Target, the transcriptional regulator MraZ from Actinomycetes: MFVGSYPLRLDEKGRLALPVRYRELVADGMVIKKGQERCVYGLTMARVAEQSAALKSMAPADTNAGRMHARMSFGSMVEVEADKTGRITIPATLREYAGLDRDVVVVGVDTRFEIWDSGTWDAYVAEQEAVFAAMESEGMPTLS

Starting design, an 80-residue minibinder: QEEEEEEEEIIRLLLKEIREVEKQPSYEGYRELIRRIYRMYKNSKSKAFRRQLFLLLMDLRRKYQRYLARERRRRHDHHQ

The predicted pose of the binder on its target:
């Protein structure tokens, strides 16, 4: 289980020192990929196997959206391994997708962690807070 | 340190509740949980806890949107 929130920094080579408690969880390898938002997801190899099996049972060729989802889910996956100092290298393509520069935040949510540029995270939160405030007052979410 | 352990336990419990709502999805179930997590988010001064709560909110919102889309299709197909 990935939990916690860690403000961290990438080095010039795009390397990130994983939180210590994450290193044991990914000791057998891990995958990083494009997130649903402009972030990078980190997953264990076991979780990738579970998602792969689930997608096969869904018959992803059934719809255009299903085919697109499969391409996004698997097409950006990069297998990475933490080095002896617990660092992983985030490829330039994923750094560009997520707008990662130097200051990042890593947030664990159960079966994955997410790597966000700190500025992108702050902007995203500010943009989305109004949706949740409206839900608290009225009940029906605005999905704009 | 003790506060961080309490916050982590709260996150574990919320993840459990999200799974329960997914098993028995309802309009009210999603709304109540989203509201409660948002109140926790607003009332917390811990930056780390707020970030975790906000990710839970975004994930839960996506699940809620899918539920609403499924309910719209069901009502269209079966006329309720």

The site includes a target helix running from W121 to E136, a strand surface bearing S5, V107 and V109, and nearby loops. Binder helix 2 lies against the target helix, helix 3 spans that helix and the strands, and helix 1 reaches the target's N terminus, R21 and D110. All structures, and every effect of a mutation on binding, are computed rather than measured. Each variant is made from the incumbent, the best design so far; mutated residues belong to the binder and their contact partners to the target.

## Variant 1: R39A, R61Q

R39 in helix 2 grazes E136, while R61 in helix 3 hydrogen-bonds to Q128 and rests against V131 and F132. The variant scores level with the starting design and is not kept. A39 has no stable partner and Q61 retains only F132, suggesting that neither arginine is essential.

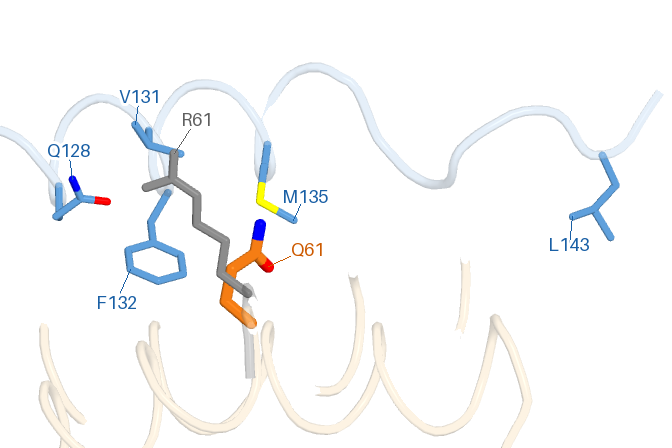
R61Q near target Q128, V131 and F132, with the old side chain gray, the new one orange and target residues blue. Here and below, any dashes link polar atoms that lie close in one sampled model; the text goes by what most predictions agree on, which may be fewer bonds.

## Variant 2: Q65W

Q65 in helix 3 makes no lasting contact with the target. Tryptophan is expected to reduce affinity sharply and is discarded. The complex cannot be modelled reliably, so contacts offer no explanation, though the bulky ring may crowd the target's C-terminal loop.

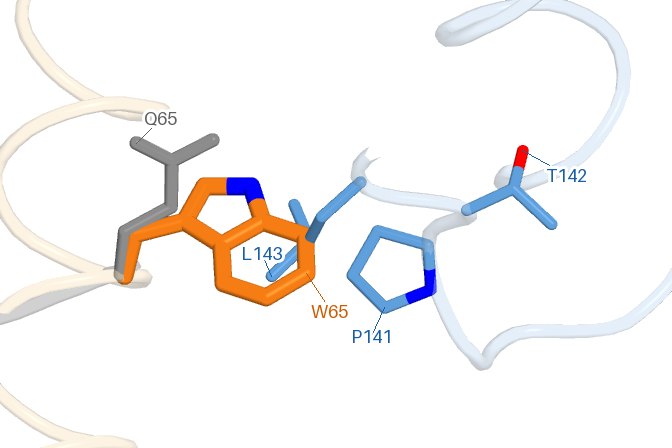
Q65W, overlaid on the incumbent's pose, near target P141, T142 and L143.

## Variant 3: Y38W

Y38 in helix 2 lies against F132, A133 and E136. The variant scores above the incumbent and replaces it. W38 keeps those partners, reaches E129 and hydrogen-bonds to E136, so the larger ring probably covers the target helix better. Binder R50 and D59 also gain salt bridges to target E129 and R112, respectively.

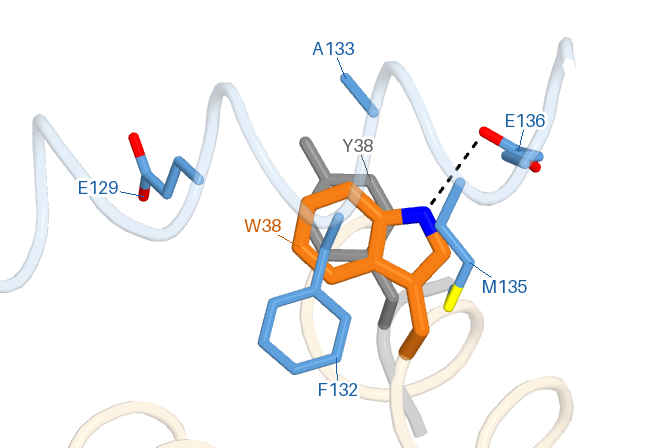
Y38W beside target E129, F132, A133 and E136.

## Variant 4: R51L, L56M

In helix 3, R51 hydrogen-bonds to S5 and contacts V105, V107 and W121, while L56 brushes V109. The pair scores far below the incumbent. L51 touches only S5 and W121, M56 has no stable partner, and binder D59 loses its salt bridge. Leucine may be too small for position 51, although neither mutation is isolated.

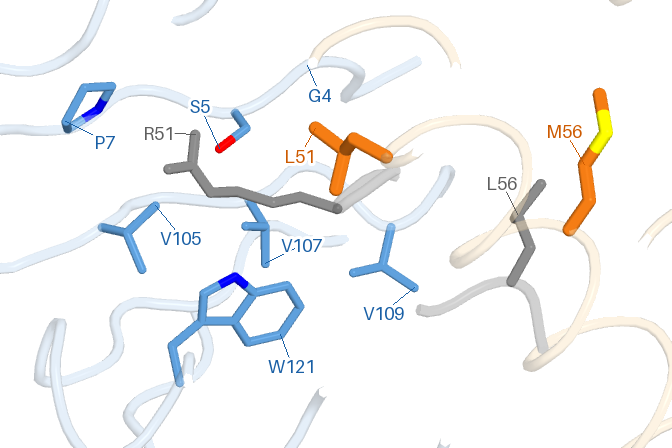
R51L and L56M with target S5, V107, V109 and W121.

## Variant 5: R35K, R62S

R35 in helix 2 has no persistent contact, and R62 in helix 3 hydrogen-bonds to Q36 near the like-charged R112. Predicted affinity is essentially unchanged, and the incumbent stays. Neither new residue engages the target; relief of repulsion may offset the lost bond.

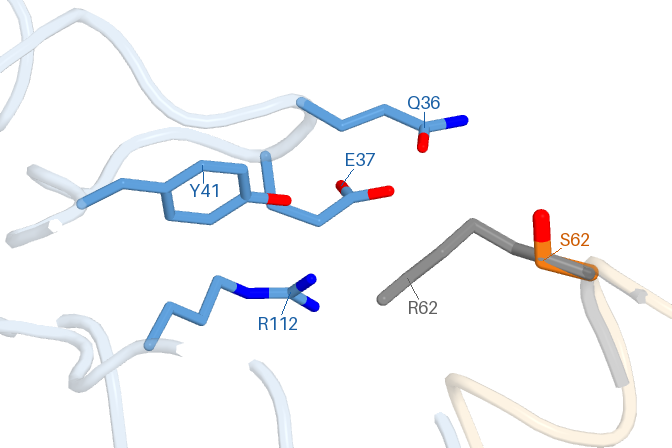
R62S near target Q36, E37 and R112.

## Variant 6: Y41K, D59K

Binder Y41 in helix 2 hydrogen-bonds to E129, and D59 in helix 3 pairs with R112. Together the lysines are expected to reduce affinity greatly. No dependable binding arrangement emerges. Repulsion between K59 and target R112 is a plausible cause, as is loss of the tyrosine.

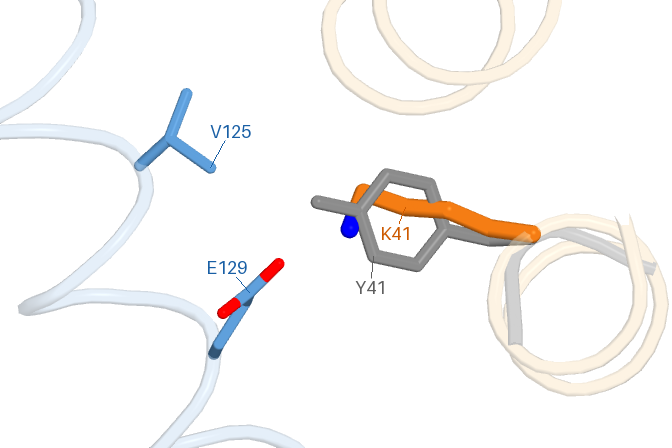
Y41K, overlaid on the incumbent's pose, near target V125 and E129.

## Variant 7: L15Y

L15 in helix 1 touches M1 and D110. The variant scores on a par with the incumbent and is set aside. Y15 keeps both partners and adds V109, apparently to little benefit.

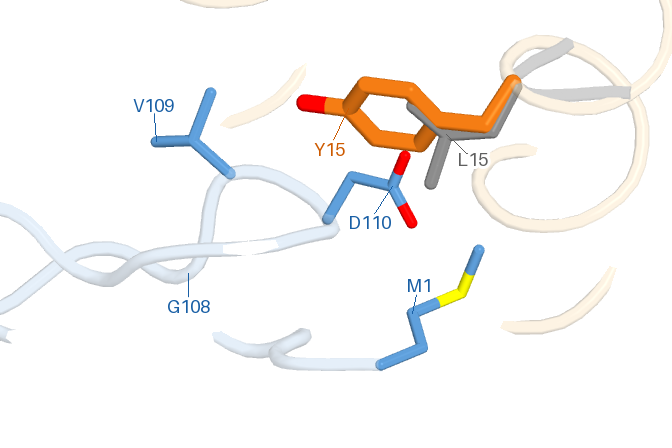
L15Y with target M1, V109 and D110.

## Variant 8: R51Y, R72E

R51 contacts S5, V105, V107 and W121; farther along helix 3, R72 bonds to the T142 backbone and touches L143. Expected affinity holds steady, and neither mutation is kept. Y51 retains V107 and W121, while E72 only skims L143. A large aromatic side chain seems able to replace R51 without its S5 hydrogen bond.

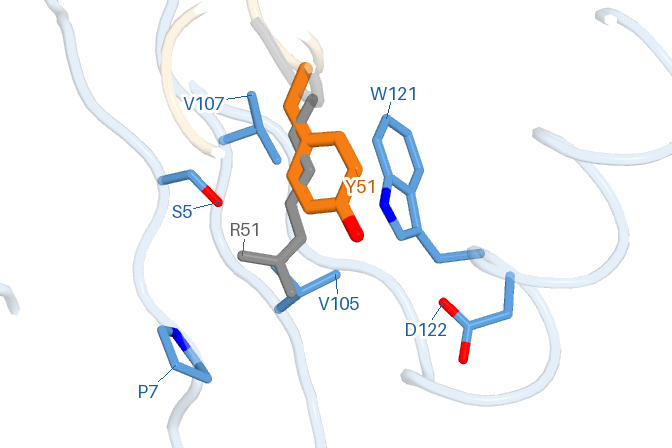
R51Y among target S5, V107 and W121.

## Variant 9: R31Q, K42Y

In helix 2, R31 rests on M140 and K42 forms a salt bridge with E136. This variant scores far below the incumbent. Its placement is too uncertain to assign contacts, but removing the charge that pairs with E136 may be responsible.

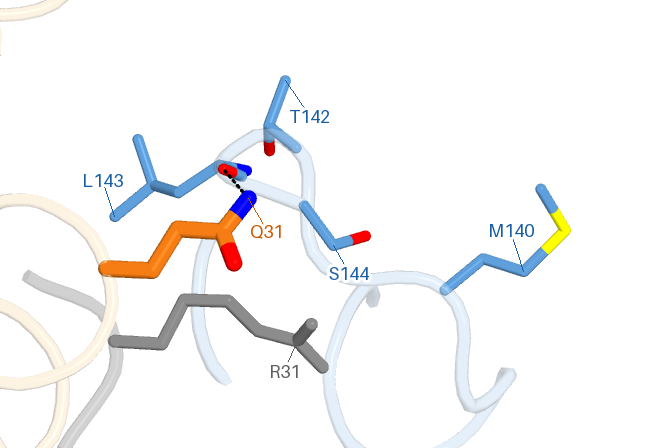
R31Q near target M140, T142 and L143.

## Variant 10: K42H, L68W

K42 pairs with E136, and L68 in helix 3 lies against P141 and T142. The mutations are expected to reduce affinity. H42 loses contact with the target, W68 shifts to L143, and binder D59 loses its salt bridge. A second setback involving K42 suggests that its charge matters, though W68 may contribute.

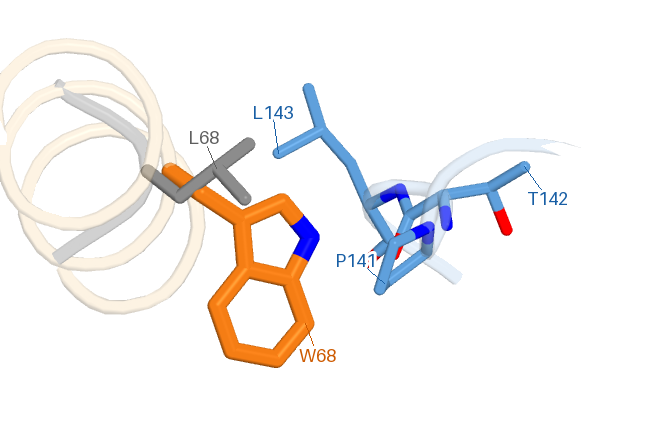
L68W beside target P141, T142 and L143.

## Variant 11: F54L

F54 in helix 3 contacts W121, Y124, V125 and Q128. Leucine scores about the same, leaving the incumbent in place. L54 keeps all but Y124, which suggests that an aromatic ring is unnecessary here.

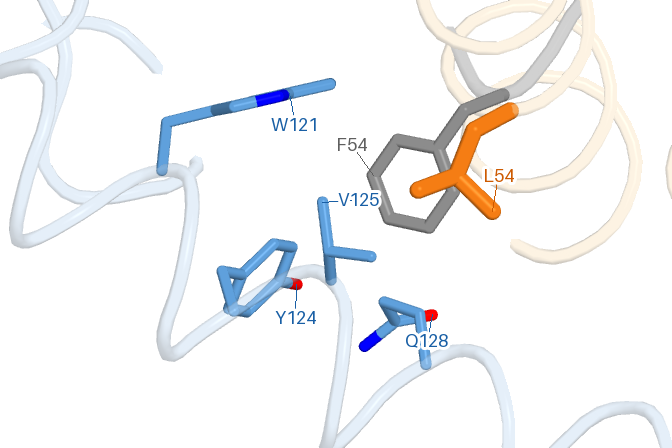
F54L with target W121, Y124, V125 and Q128.

## Variant 12: L57Y, M58L

In helix 3, L57 touches F132, and M58 spans Y124, Q128 and F132. A large reduction in affinity is predicted. Y57 still meets F132, but L58 reaches only Y124, and binder W38 loses target A133. Branched leucine may lack methionine's reach, or the tyrosine may crowd its neighbours.

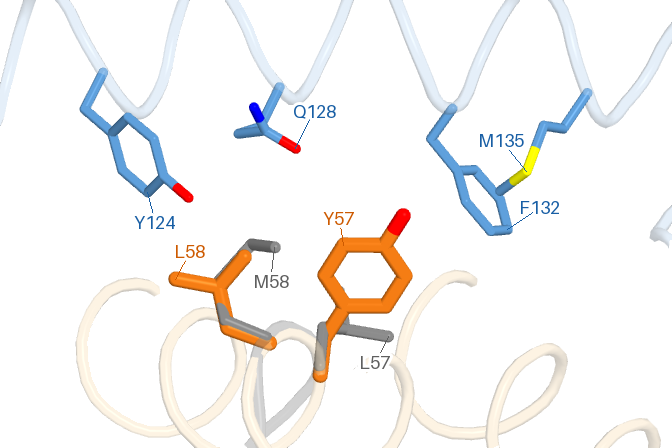
L57Y and M58L against target Y124, Q128 and F132.

## Variant 13: A48N, L55A

In helix 3, A48 grazes S5, while L55 contacts V107, V109, E114 and W121. The pair scores above the incumbent and is carried forward. N48 hydrogen-bonds to the S5 backbone, and A55 touches only V107. The new bond may anchor the helix, or the smaller residue may let it settle; their contributions cannot be separated.

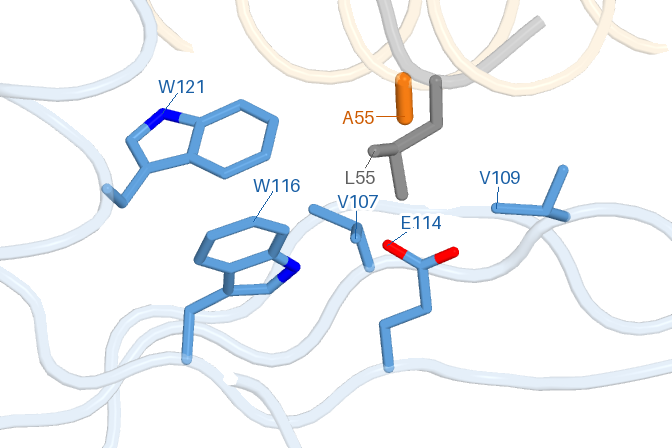
L55A facing target V107, V109, E114 and W121.

## Variant 14: E8M, F54M

E8 in helix 1 touches V3 and forms a salt bridge with R21; F54 now contacts V125, Q128 and F132. The mutations are expected to enhance affinity, and both join the incumbent. M8 lies against V3 and R21, M54 keeps V125 and Q128, and binder M58 gains target V125. Flexible nonpolar chains may fit these surfaces better, but neither can be credited alone.

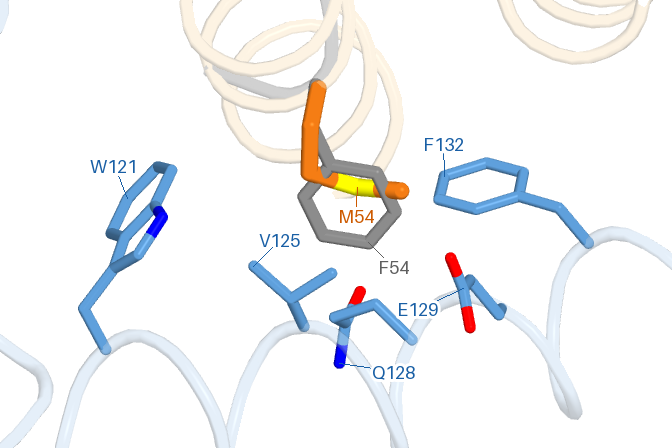
F54M near target V125, Q128 and F132.

## Variant 15: R31Q, R51Y

R31 touches M140, while R51 bonds to S5 and leans on W121. The variant scores even with the incumbent and is not adopted. Q31 keeps M140, and Y51 keeps W121 while hydrogen-bonding to D122. Tolerance of R31Q here points to K42Y as the likelier problem in variant 9.

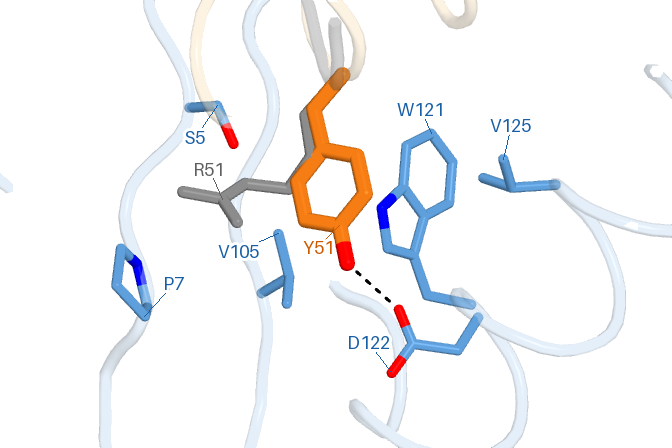
R51Y with target S5, W121 and D122.

## Variant 16: Y41K, R62T

Binder Y41 hydrogen-bonds to E129, and R62 touches Q36. The combination scores below the incumbent. K41 forms a salt bridge with E129 while binder R50 loses its own, and T62 scarcely reaches Q36. Because position 62 tolerated serine, losing the tyrosine is the more probable cause.

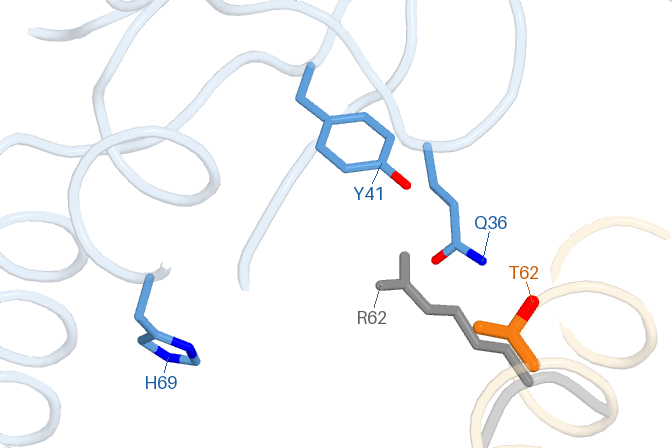
R62T near target Q36 and H69.

## Variant 17: L15I

L15 still contacts M1 and D110. Isoleucine leaves predicted affinity much as it was and is not retained. I15 has the same partners, consistent with a position that accepts several hydrophobic shapes.

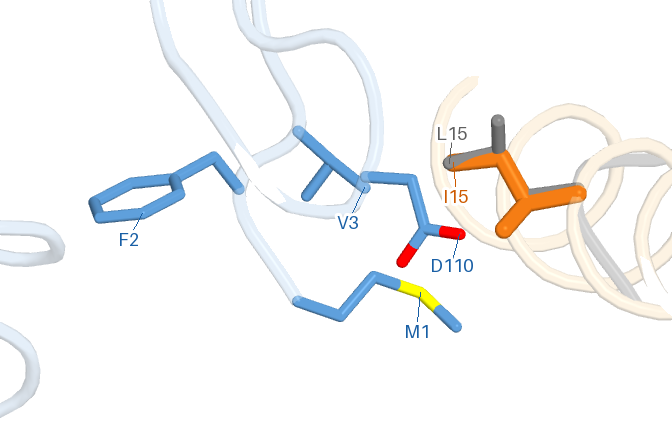
L15I beside target M1 and D110.

## Variant 18: Q52A, R61L

In helix 3, Q52 bonds to the G4 backbone and touches S5, while R61 contacts V131, F132 and M135. The variant scores alongside the incumbent, which stands. A52 still touches G4, and L61 keeps F132 and M135, so these polar groups appear dispensable.

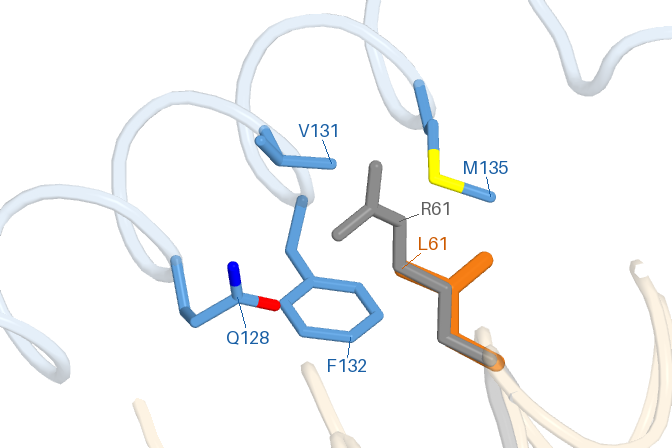
R61L with target V131, F132 and M135.

## Final design and site preferences

The best design carries E8M, Y38W, A48N, F54M and L55A and scores far above the start: QEEEEEEMEIIRLLLKEIREVEKQPSYEGYRELIRRIWRMYKNSKSKNFRRQLMALLMDLRRKYQRYLARERRRRHDHHQ

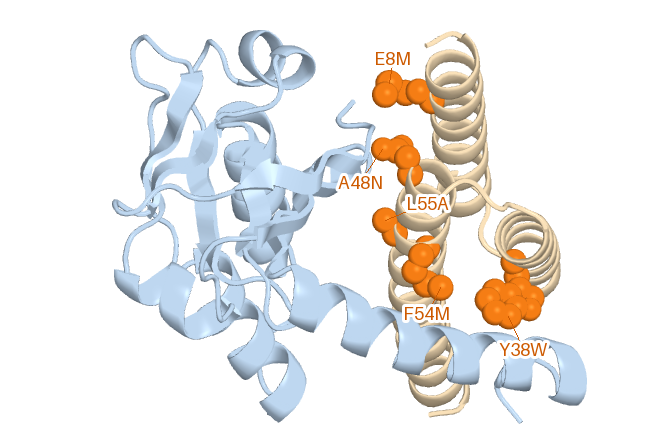
The final complex, with the target pale blue, the binder pale orange and mutated side chains as orange spheres.

The predictions favor a binder that covers the target helix around F132 and supplies polar partners for its glutamates. Tryptophan at binder position 38 is the one gain traced to a single mutation. The paired mutations also support tyrosine at 41 for target E129, lysine at 42 for target E136, and leucine at 57 with methionine at 58 along the same helix.

Toward the target's strands, the favored binder combines asparagine at 48 with a small residue at 55, and keeps a large side chain, arginine or tyrosine, at 51 against target W121. Methionines at binder positions 8 and 54 are favored as a pair, while positions 15, 35, 39, 52, 61 and 72 appear tolerant.

The predictions argue against tryptophan at binder position 65. With less certainty, because the mutations came in pairs, they also disfavor replacing binder Y41 or K42, shortening position 51 or 58 to leucine, and placing a positive charge at 59 opposite target R112.